A protein surface that mixes small aliphatic side chains with charged groups poses a chemical problem: a binder has to cover the nonpolar atoms while finding partners for any polar ones it takes away from water. The site considered here, formed largely by helices and adjoining loops on sporulation initiation phosphotransferase F from Bacilli, is such a surface. The binder is a nanobody.

Target sequence: MKGKVLIVDDQFGIRILLNEVLQKEGYDTYQAANGVHALEIVTKYSPDLVLLDMKIPGMDGIEILKRMKVIDPDIRVIIMTAYGELDMIQEAKELGALTHFAKPFDIDDIRAAVKKYIPISTN

Starting nanobody sequence: DVQLQASGGGSVQAGGSLRLSCVASQNIENFEALGWYRQVPGSQRERVALIYGDTTGYAGSVEGRFTISRDNAKNSIYLQMNNLKPEDSAVYYCRAASSPDYWGQGTQVTVSS

Predicted starting complex, target first:
Amino acid sequence: MKGKVLIVDDQFGIRILLNEVLQKEGYDTYQAANGVHALEIVTKYSPDLVLLDMKIPGMDGIEILKRMKVIDPDIRVIIMTAYGELDMIQEAKELGALTHFAKPFDIDDIRAAVKKYIPISTN
Amino acid sequence: DVQLQASGGGSVQAGGSLRLSCVASQNIENFEALGWYRQVPGSQRERVALIYGDTTGYAGSVEGRFTISRDNAKNSIYLQMNNLKPEDSAVYYCRAASSPDYWGQGTQVTVSS
């Protein structure tokens, strides 16, 4: 079992693309289109890694990241941003985001980053 | 400053039950997340059960056997553990968090086969 990945993005096409790519790599995947649902999934299912779009209507991406860390202090988060969001990227990294990707992104880079950062348990 | 006092651990045979308690020194309604974690020496801690708002979550290995609950009037968090297995043996820690996190001192659970 390679691990559990939560994909948070309000854009349906991006969510489905990432879900299919990561499922093909053998991960268990979860999807959320908004921050409230994302936090419910983190609470219910304890994903090992989150791909978080910082530009989600209804809740600030920085606020979502803060709340994820409150829910699970060990959670690993990679953020996805629009081009030119330097202040947001810096703030997210200070809150513990592992790395970031600007949209549009290369799927191969996402695949590699998930493999690199997802924790592996041998229990 | 918040203190969490965990209790209720002990030794039981497989198939048995225990109820863990965690009493906070202040109102537990002040926290966004309330939970139980466990750790075996030499391993990373594992999230066992969590309350966040109206949502609860459980580790897959304990779902259906463990129940987290809270009593705001007693500033207490509970973990009811049924049908215990030897792999449930660990030190169990309660957590109360918003920013910052607070952790109990732990209570040992030992399940013999």

Numbering runs sequentially along each chain and follows no antibody scheme. Every structure and outcome here comes from computational prediction, with nothing measured in a laboratory.

In the starting model, binder Leu50, Tyr52 and Thr55 of CDR2 gather around target Thr43, while binder Ala33 of CDR1 and Arg95 of CDR3 meet target Val70. The nanobody framework also takes part: Arg45 forms a salt bridge with target Asp74, and Arg47 hydrogen-bonds to the backbone of target Val42 and Thr43. This design serves as the first lead.

## Variant 1: R95Q

The R95Q variant is predicted to leave the nanobody far less able to bind the target. Binder Arg95 hydrogen-bonds to the backbone of target Val70 and Ile71 and lies against Pro73. With glutamine, the model finds no reliable binding arrangement. A shorter, neutral side chain probably cannot replace arginine's reach and hydrogen-bond donors. The starting design remains the current lead.

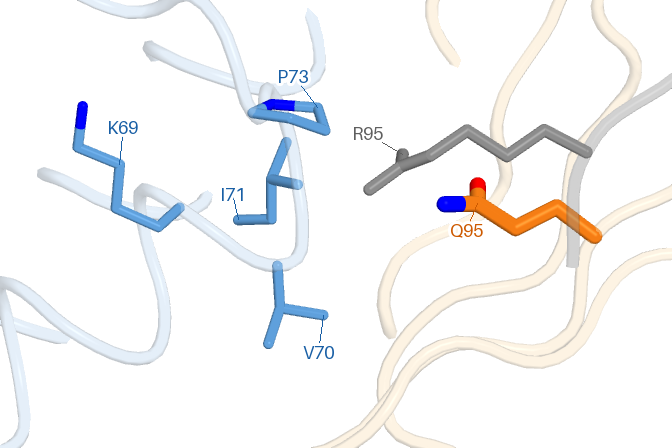
R95Q is shown with the old side chain in gray, the new one in orange, and target Lys69, Val70, Ile71 and Pro73 in blue. The close-ups each come from a single predicted structure, whose polar contacts are dashed; the discussion ignores those that don't recur across predictions.

## Variant 2: S98A

With S98A, the binder is expected to hold the target about as strongly as before. Serine and alanine at this CDR3 position both merely graze target Val70, so the hydroxyl seems to contribute little. The mutation is not kept.

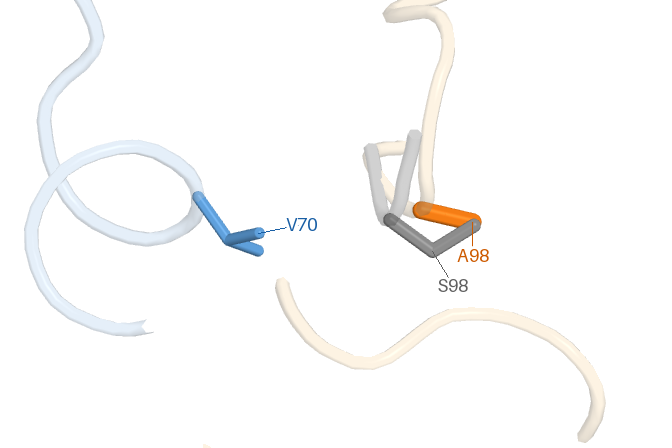
S98A is shown beside target Val70.

## Variant 3: R95S/S98F

For the R95S/S98F variant, the modelled interface binds far worse, and the pair is discarded. No dependable complex emerges, so the new CDR3 contacts cannot be read. Losing arginine's bonds to the target backbone is a plausible cause, given R95Q, but the bulky phenylalanine may contribute too.

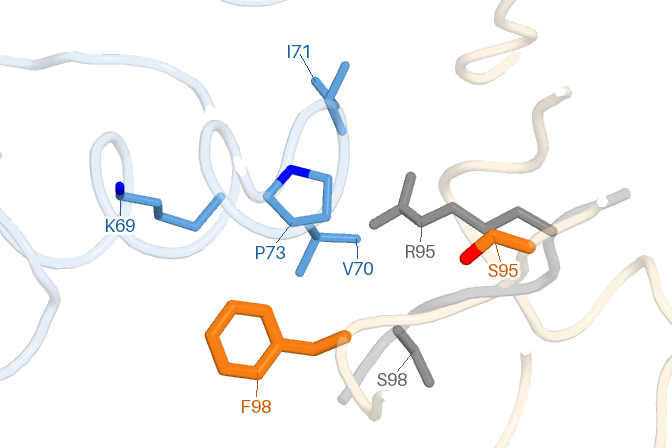
R95S/S98F is shown with target Lys69, Val70, Ile71 and Pro73.

## Variant 4: N30S

If the binder acquires N30S, the complex is predicted to be about as stable as before. Neither asparagine nor serine at this CDR1 position makes lasting contact with the target, and the current lead stands.

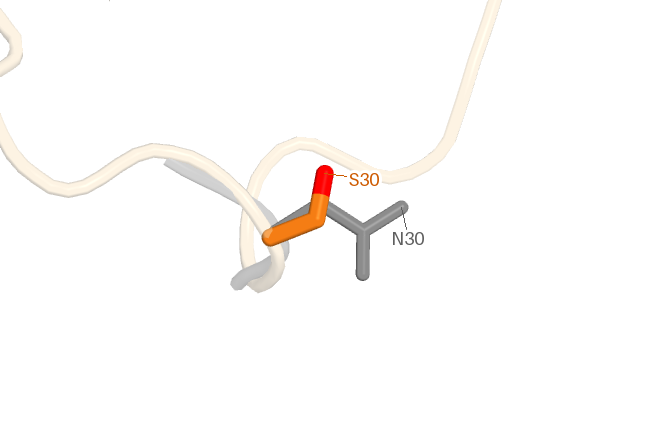
N30S is shown with no target residue close enough to draw.

## Variant 5: T55I/P100G

As I read the prediction, T55I/P100G is a gain for binding. In CDR2, Thr55 rests against target Thr43 and Lys44; isoleucine keeps these contacts and also reaches Glu40. Charged side chains have methylene stems, which can offer a surface to a nonpolar neighbour.

Position 100 in CDR3 makes no persistent contact as proline or glycine, though glycine may loosen the loop. Elsewhere, binder Arg45 now packs against target Asp74, and binder Trp103 against target Pro73. Neither mutation can be credited alone, and both enter the current lead.

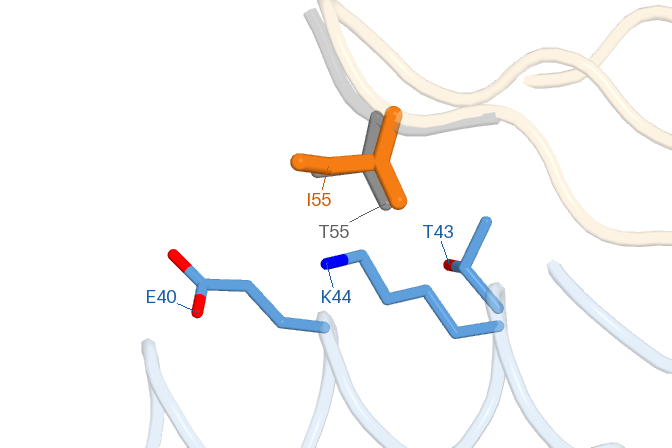
T55I is shown with target Glu40, Thr43 and Lys44.

## Variant 6: A33S

A33S is expected to improve binding. Binder Ala33 only packs against target Val70, whereas serine touches Val70 and Ile71 and hydrogen-bonds to their backbone. Carbonyls at the end of a helix often lack partners within it, which may explain why a small donor suits this spot. New hydrogen bonds also join binder Tyr37 to target Asp72 and binder Gln44 to target Arg76. A33S is carried forward.

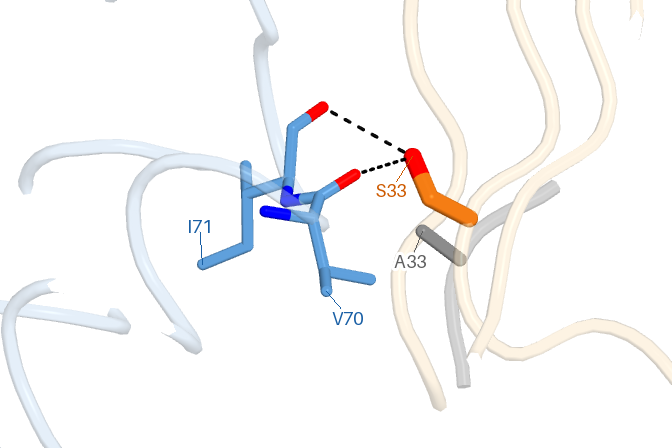
A33S is shown with target Val70 and Ile71.

## Variant 7: E29D

The E29D variant is predicted to leave the nanobody about as able to bind as the current lead. This CDR1 acid has no stable target partner at either length. The bond from binder Gln44 to target Arg76 disappears, suggesting that it matters little. Glu29 stays.

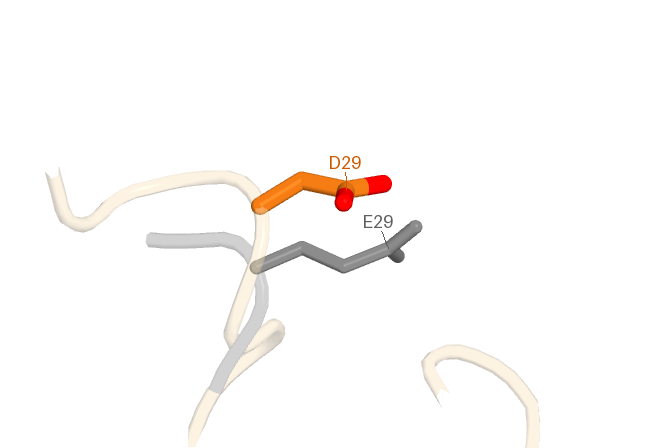
E29D is shown without any target residue in drawing range.

## Variant 8: R95Y

Mutated by R95Y, the binder is expected to hold the target far less strongly. Tyrosine still lies against target Pro73 and bonds to the backbone of Val70, but arginine in the current lead also bonds to that of Lys69 and Ile71. In addition, binder Ser33 loses its bond to target Ile71, and binder Arg47 its contact with target Asp72. A phenol apparently cannot match a positively charged guanidinium at this helix end, so Arg95 is retained.

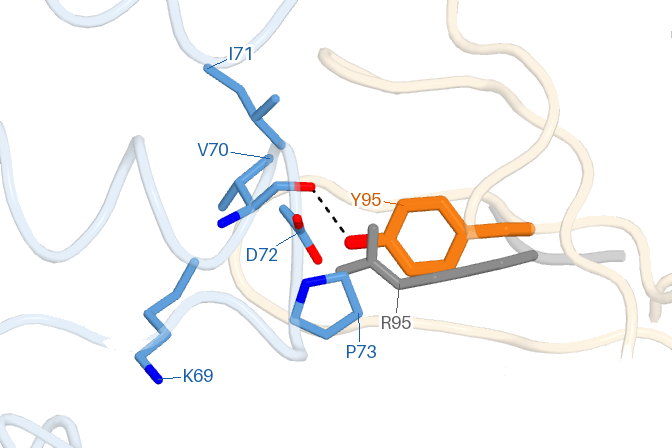
R95Y is shown with target Lys69, Val70, Ile71, Asp72 and Pro73.

## Variant 9: S33L/D101E

For the S33L/D101E variant, the computed interface binds far worse. In the current lead, binder Ser33 bonds to the target backbone, while Asp101 in CDR3 only brushes target Pro73; the variant cannot be placed with confidence. Leucine removes a hydroxyl and may crowd the site, but its effect cannot be separated from that of the longer acid. Neither mutation is kept.

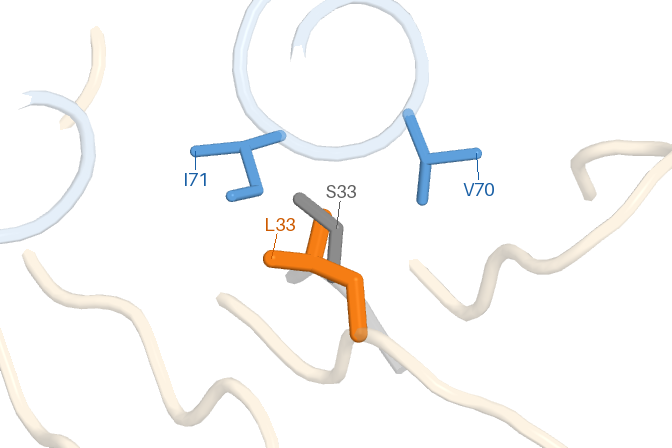
S33L is shown with target Val70 and Ile71.

## Variant 10: G57A/S98F

Should the binder acquire G57A/S98F, the complex is predicted to be less stable. In CDR2, Gly57 skims target Thr43 and Lys44, and alanine settles against Thr43. Binder Phe98, like serine, hardly meets target Val70.

Meanwhile, binder Ser33 loses its bond to target Ile71, and binder Tyr37 and Arg47 lose their respective bond and packing with target Asp72. Added bulk at either position may shift how the nanobody sits. The pair is dropped.

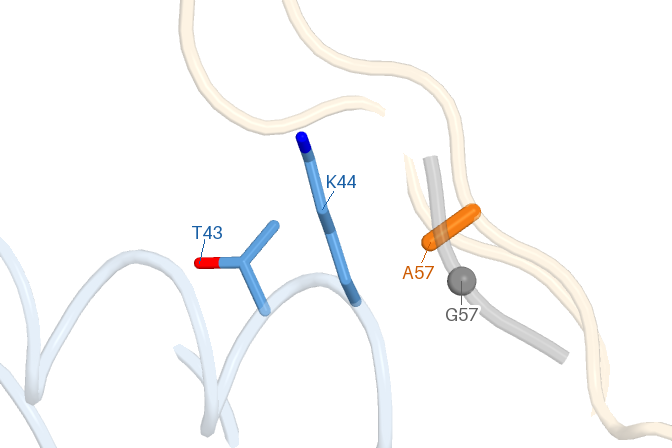
G57A is shown with target Thr43 and Lys44.

## Variant 11: Y52I

My reading of the model is that Y52I is a large loss for binding. The ring of binder Tyr52 lies across target Thr43 and Ile71, and with isoleucine no trustworthy complex appears. A shorter, branched side chain presumably fails to cover the same surface, despite being hydrophobic. The current lead keeps its tyrosine.

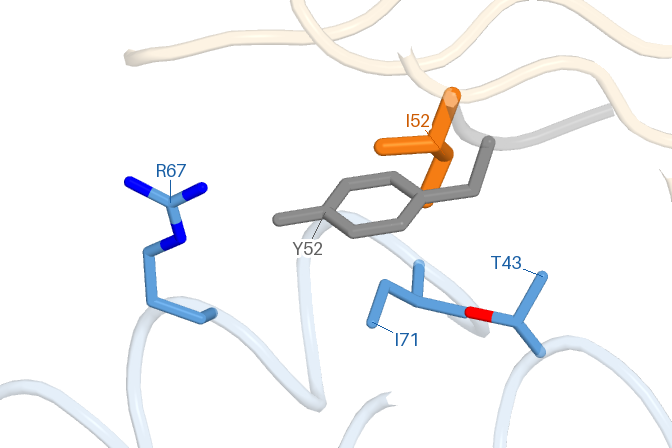
Y52I is shown with target Thr43, Arg67 and Ile71.

## Variant 12: L50S

L50S is expected to weaken binding. Binder Leu50 packs against target Thr43 and Ile71, while serine scarcely reaches Thr43. Binder Ser33 also loses its bonds to the target backbone, Tyr37 switches from target Asp72 to the Ile71 backbone, and binder Arg45 regains packing with target Asp74. A small polar residue probably leaves too little nonpolar cover here, and the mutation is set aside.

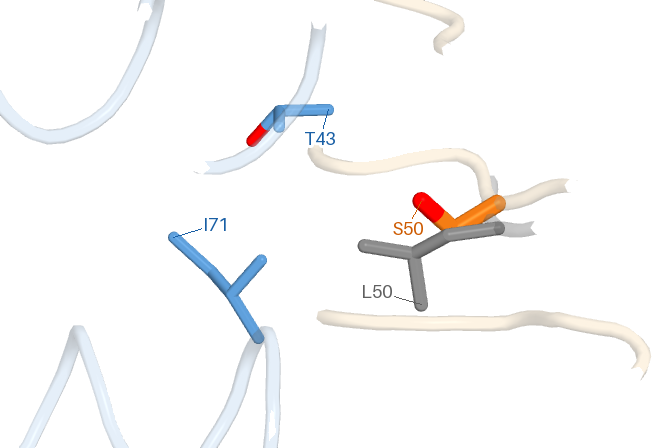
L50S is shown with target Thr43 and Ile71.

## Variant 13: Y52F/S98G

The Y52F/S98G variant is predicted to leave the nanobody far less able to bind. The local contacts do not explain this: phenylalanine still covers target Thr43 and Ile71, and glycine still grazes Val70. Elsewhere, binder Ser33 loses its bond to target Ile71, binder Gln44 loses its bond to target Arg76, and binder Tyr37 trades target Asp72 for the Ile71 backbone.

Binder Tyr52 hydrogen-bonds to target Arg67 in the starting model, hinting at a role for its hydroxyl, but that bond is not seen in the current lead. Neither mutation is adopted.

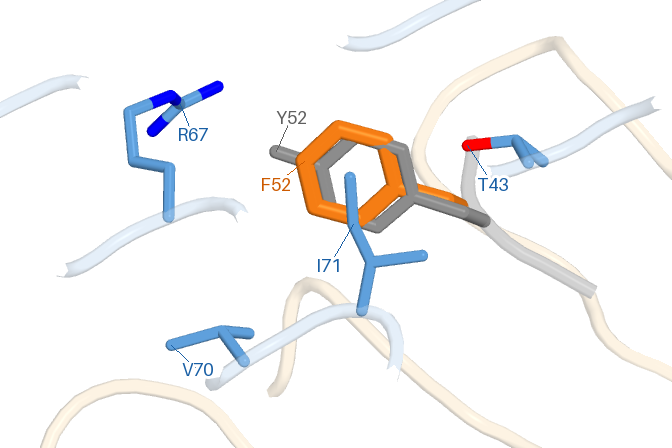
Y52F is shown with target Thr43, Arg67, Val70 and Ile71.

## Variant 14: L50V

With L50V, the binder is expected to hold the target more strongly. Valine keeps leucine's packing against target Thr43 but gives up Ile71. Binder Ser33 and Arg95 lose their bonds to the backbone of target Ile71, which binder Tyr37 takes up as it leaves target Asp72.

These contacts alone do not account for the gain. Perhaps valine lets the surfaces fit more comfortably while preserving the nonpolar contact that serine lacks. L50V joins the current lead.

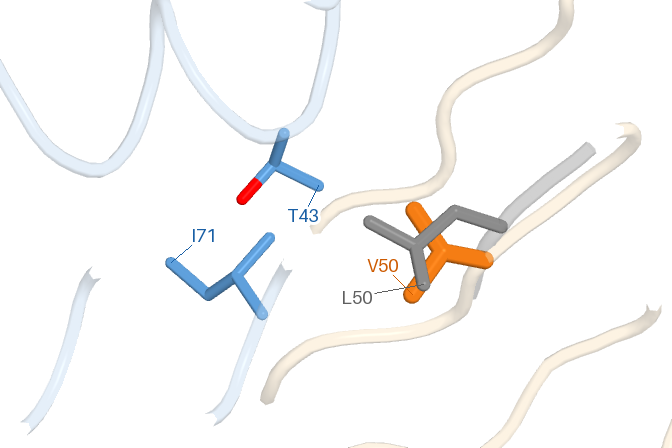
L50V is shown with target Thr43 and Ile71.

## Variant 15: G53L

For the G53L variant, the modelled interface binds much as before. This CDR2 position makes no sustained target contact as glycine or leucine, so the added hydrophobic surface seems to go unused. Gly53 stays.

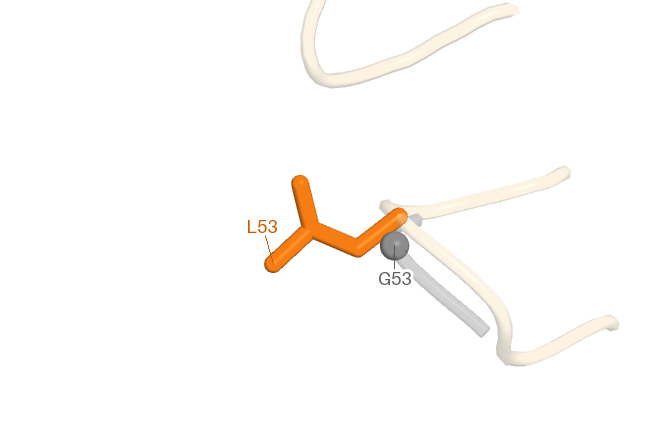
G53L is shown with no target residue near enough to include.

## Variant 16: S98G

Assuming the binder acquires S98G, the complex is predicted to remain about as stable, and the current lead is unchanged. Glycine, like serine, only brushes target Val70. This points to Y52F as the likelier cause of the loss with Y52F/S98G, although the lead has since gained Val50.

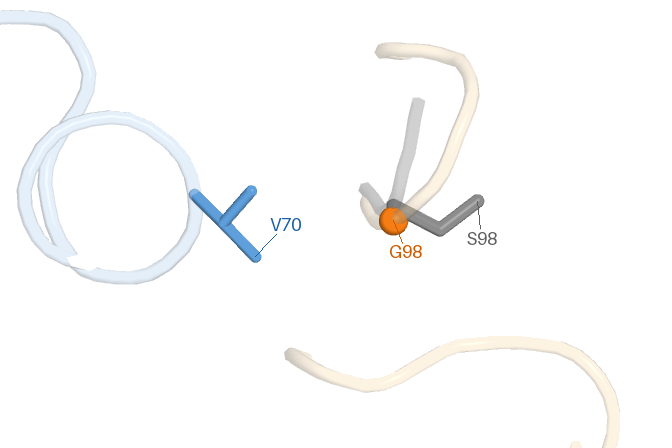
S98G is shown beside target Val70.

## Variant 17: N30K

Going by the prediction, I take N30K to be a non-event for binding. Lysine finds no lasting target partner, just as asparagine and serine find none at this CDR1 position. The mutation is not carried forward.

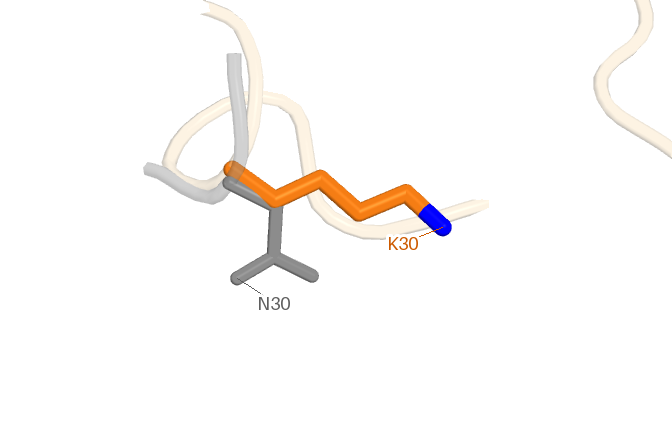
N30K is shown with no target residue within drawing distance.

## Variant 18: A97M

A97M is expected to weaken binding. In CDR3, Ala97 lightly touches target Val70, and methionine packs against it more fully. That added contact does not explain the loss, though ordering a long, flexible side chain or making room for it may cost more than the packing returns. Ala97 stays.

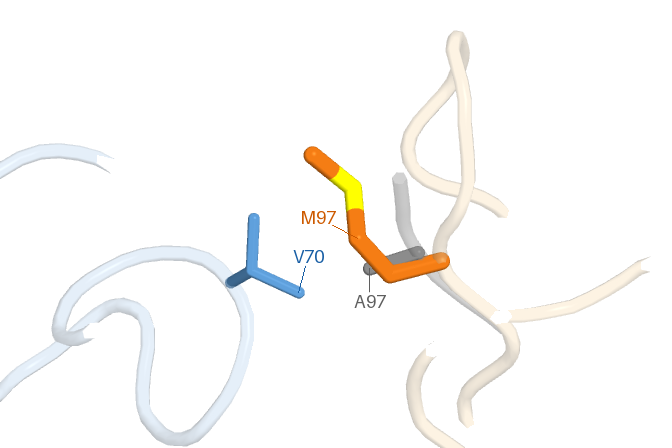
A97M is shown beside target Val70.

## What the target asks of a binder

The best design overall is variant 14, which carries A33S/L50V/T55I/P100G. It is predicted to bind far better than the starting nanobody, and its interface is modelled with confidence.

Final nanobody sequence: DVQLQASGGGSVQAGGSLRLSCVASQNIENFESLGWYRQVPGSQRERVAVIYGDITGYAGSVEGRFTISRDNAKNSIYLQMNNLKPEDSAVYYCRAASSGDYWGQGTQVTVSS

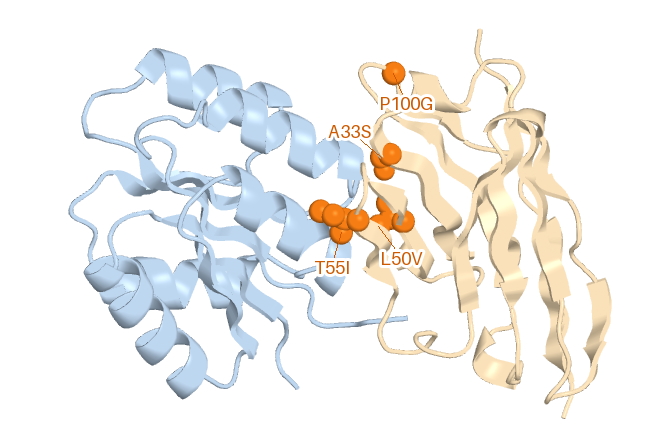
The final complex is shown with the target in pale blue, the binder in pale orange, and the side chains that differ from the start as orange spheres.

The predictions favor hydrogen-bond donors facing the helix end at target Lys69 to Ile71: arginine at binder position 95 and a small serine at 33, with Tyr37 alongside. Around target Thr43, they favor compact, nonpolar valine at binder position 50 and tyrosine at 52. Isoleucine fits at 55, though its support comes only in combination with Gly100.

The final model surrounds this core with contacts that no mutation tests directly. Binder Glu32 and Arg45 form salt bridges with target Arg67 and Asp74, respectively, binder Arg47 bonds to the backbone of target Val42 and Thr43, and binder Tyr37 and Trp103 rest against target Pro73.

The predictions argue against replacing binder Arg95 or Tyr52, putting serine at 50 or methionine at 97, and, less certainly, adding bulk at 33. The single mutations tried at 29, 30, 53 and 98 make little computed difference. Overall, the models favor side chains sized to fit these helices, with donors placed to meet the exposed target backbone.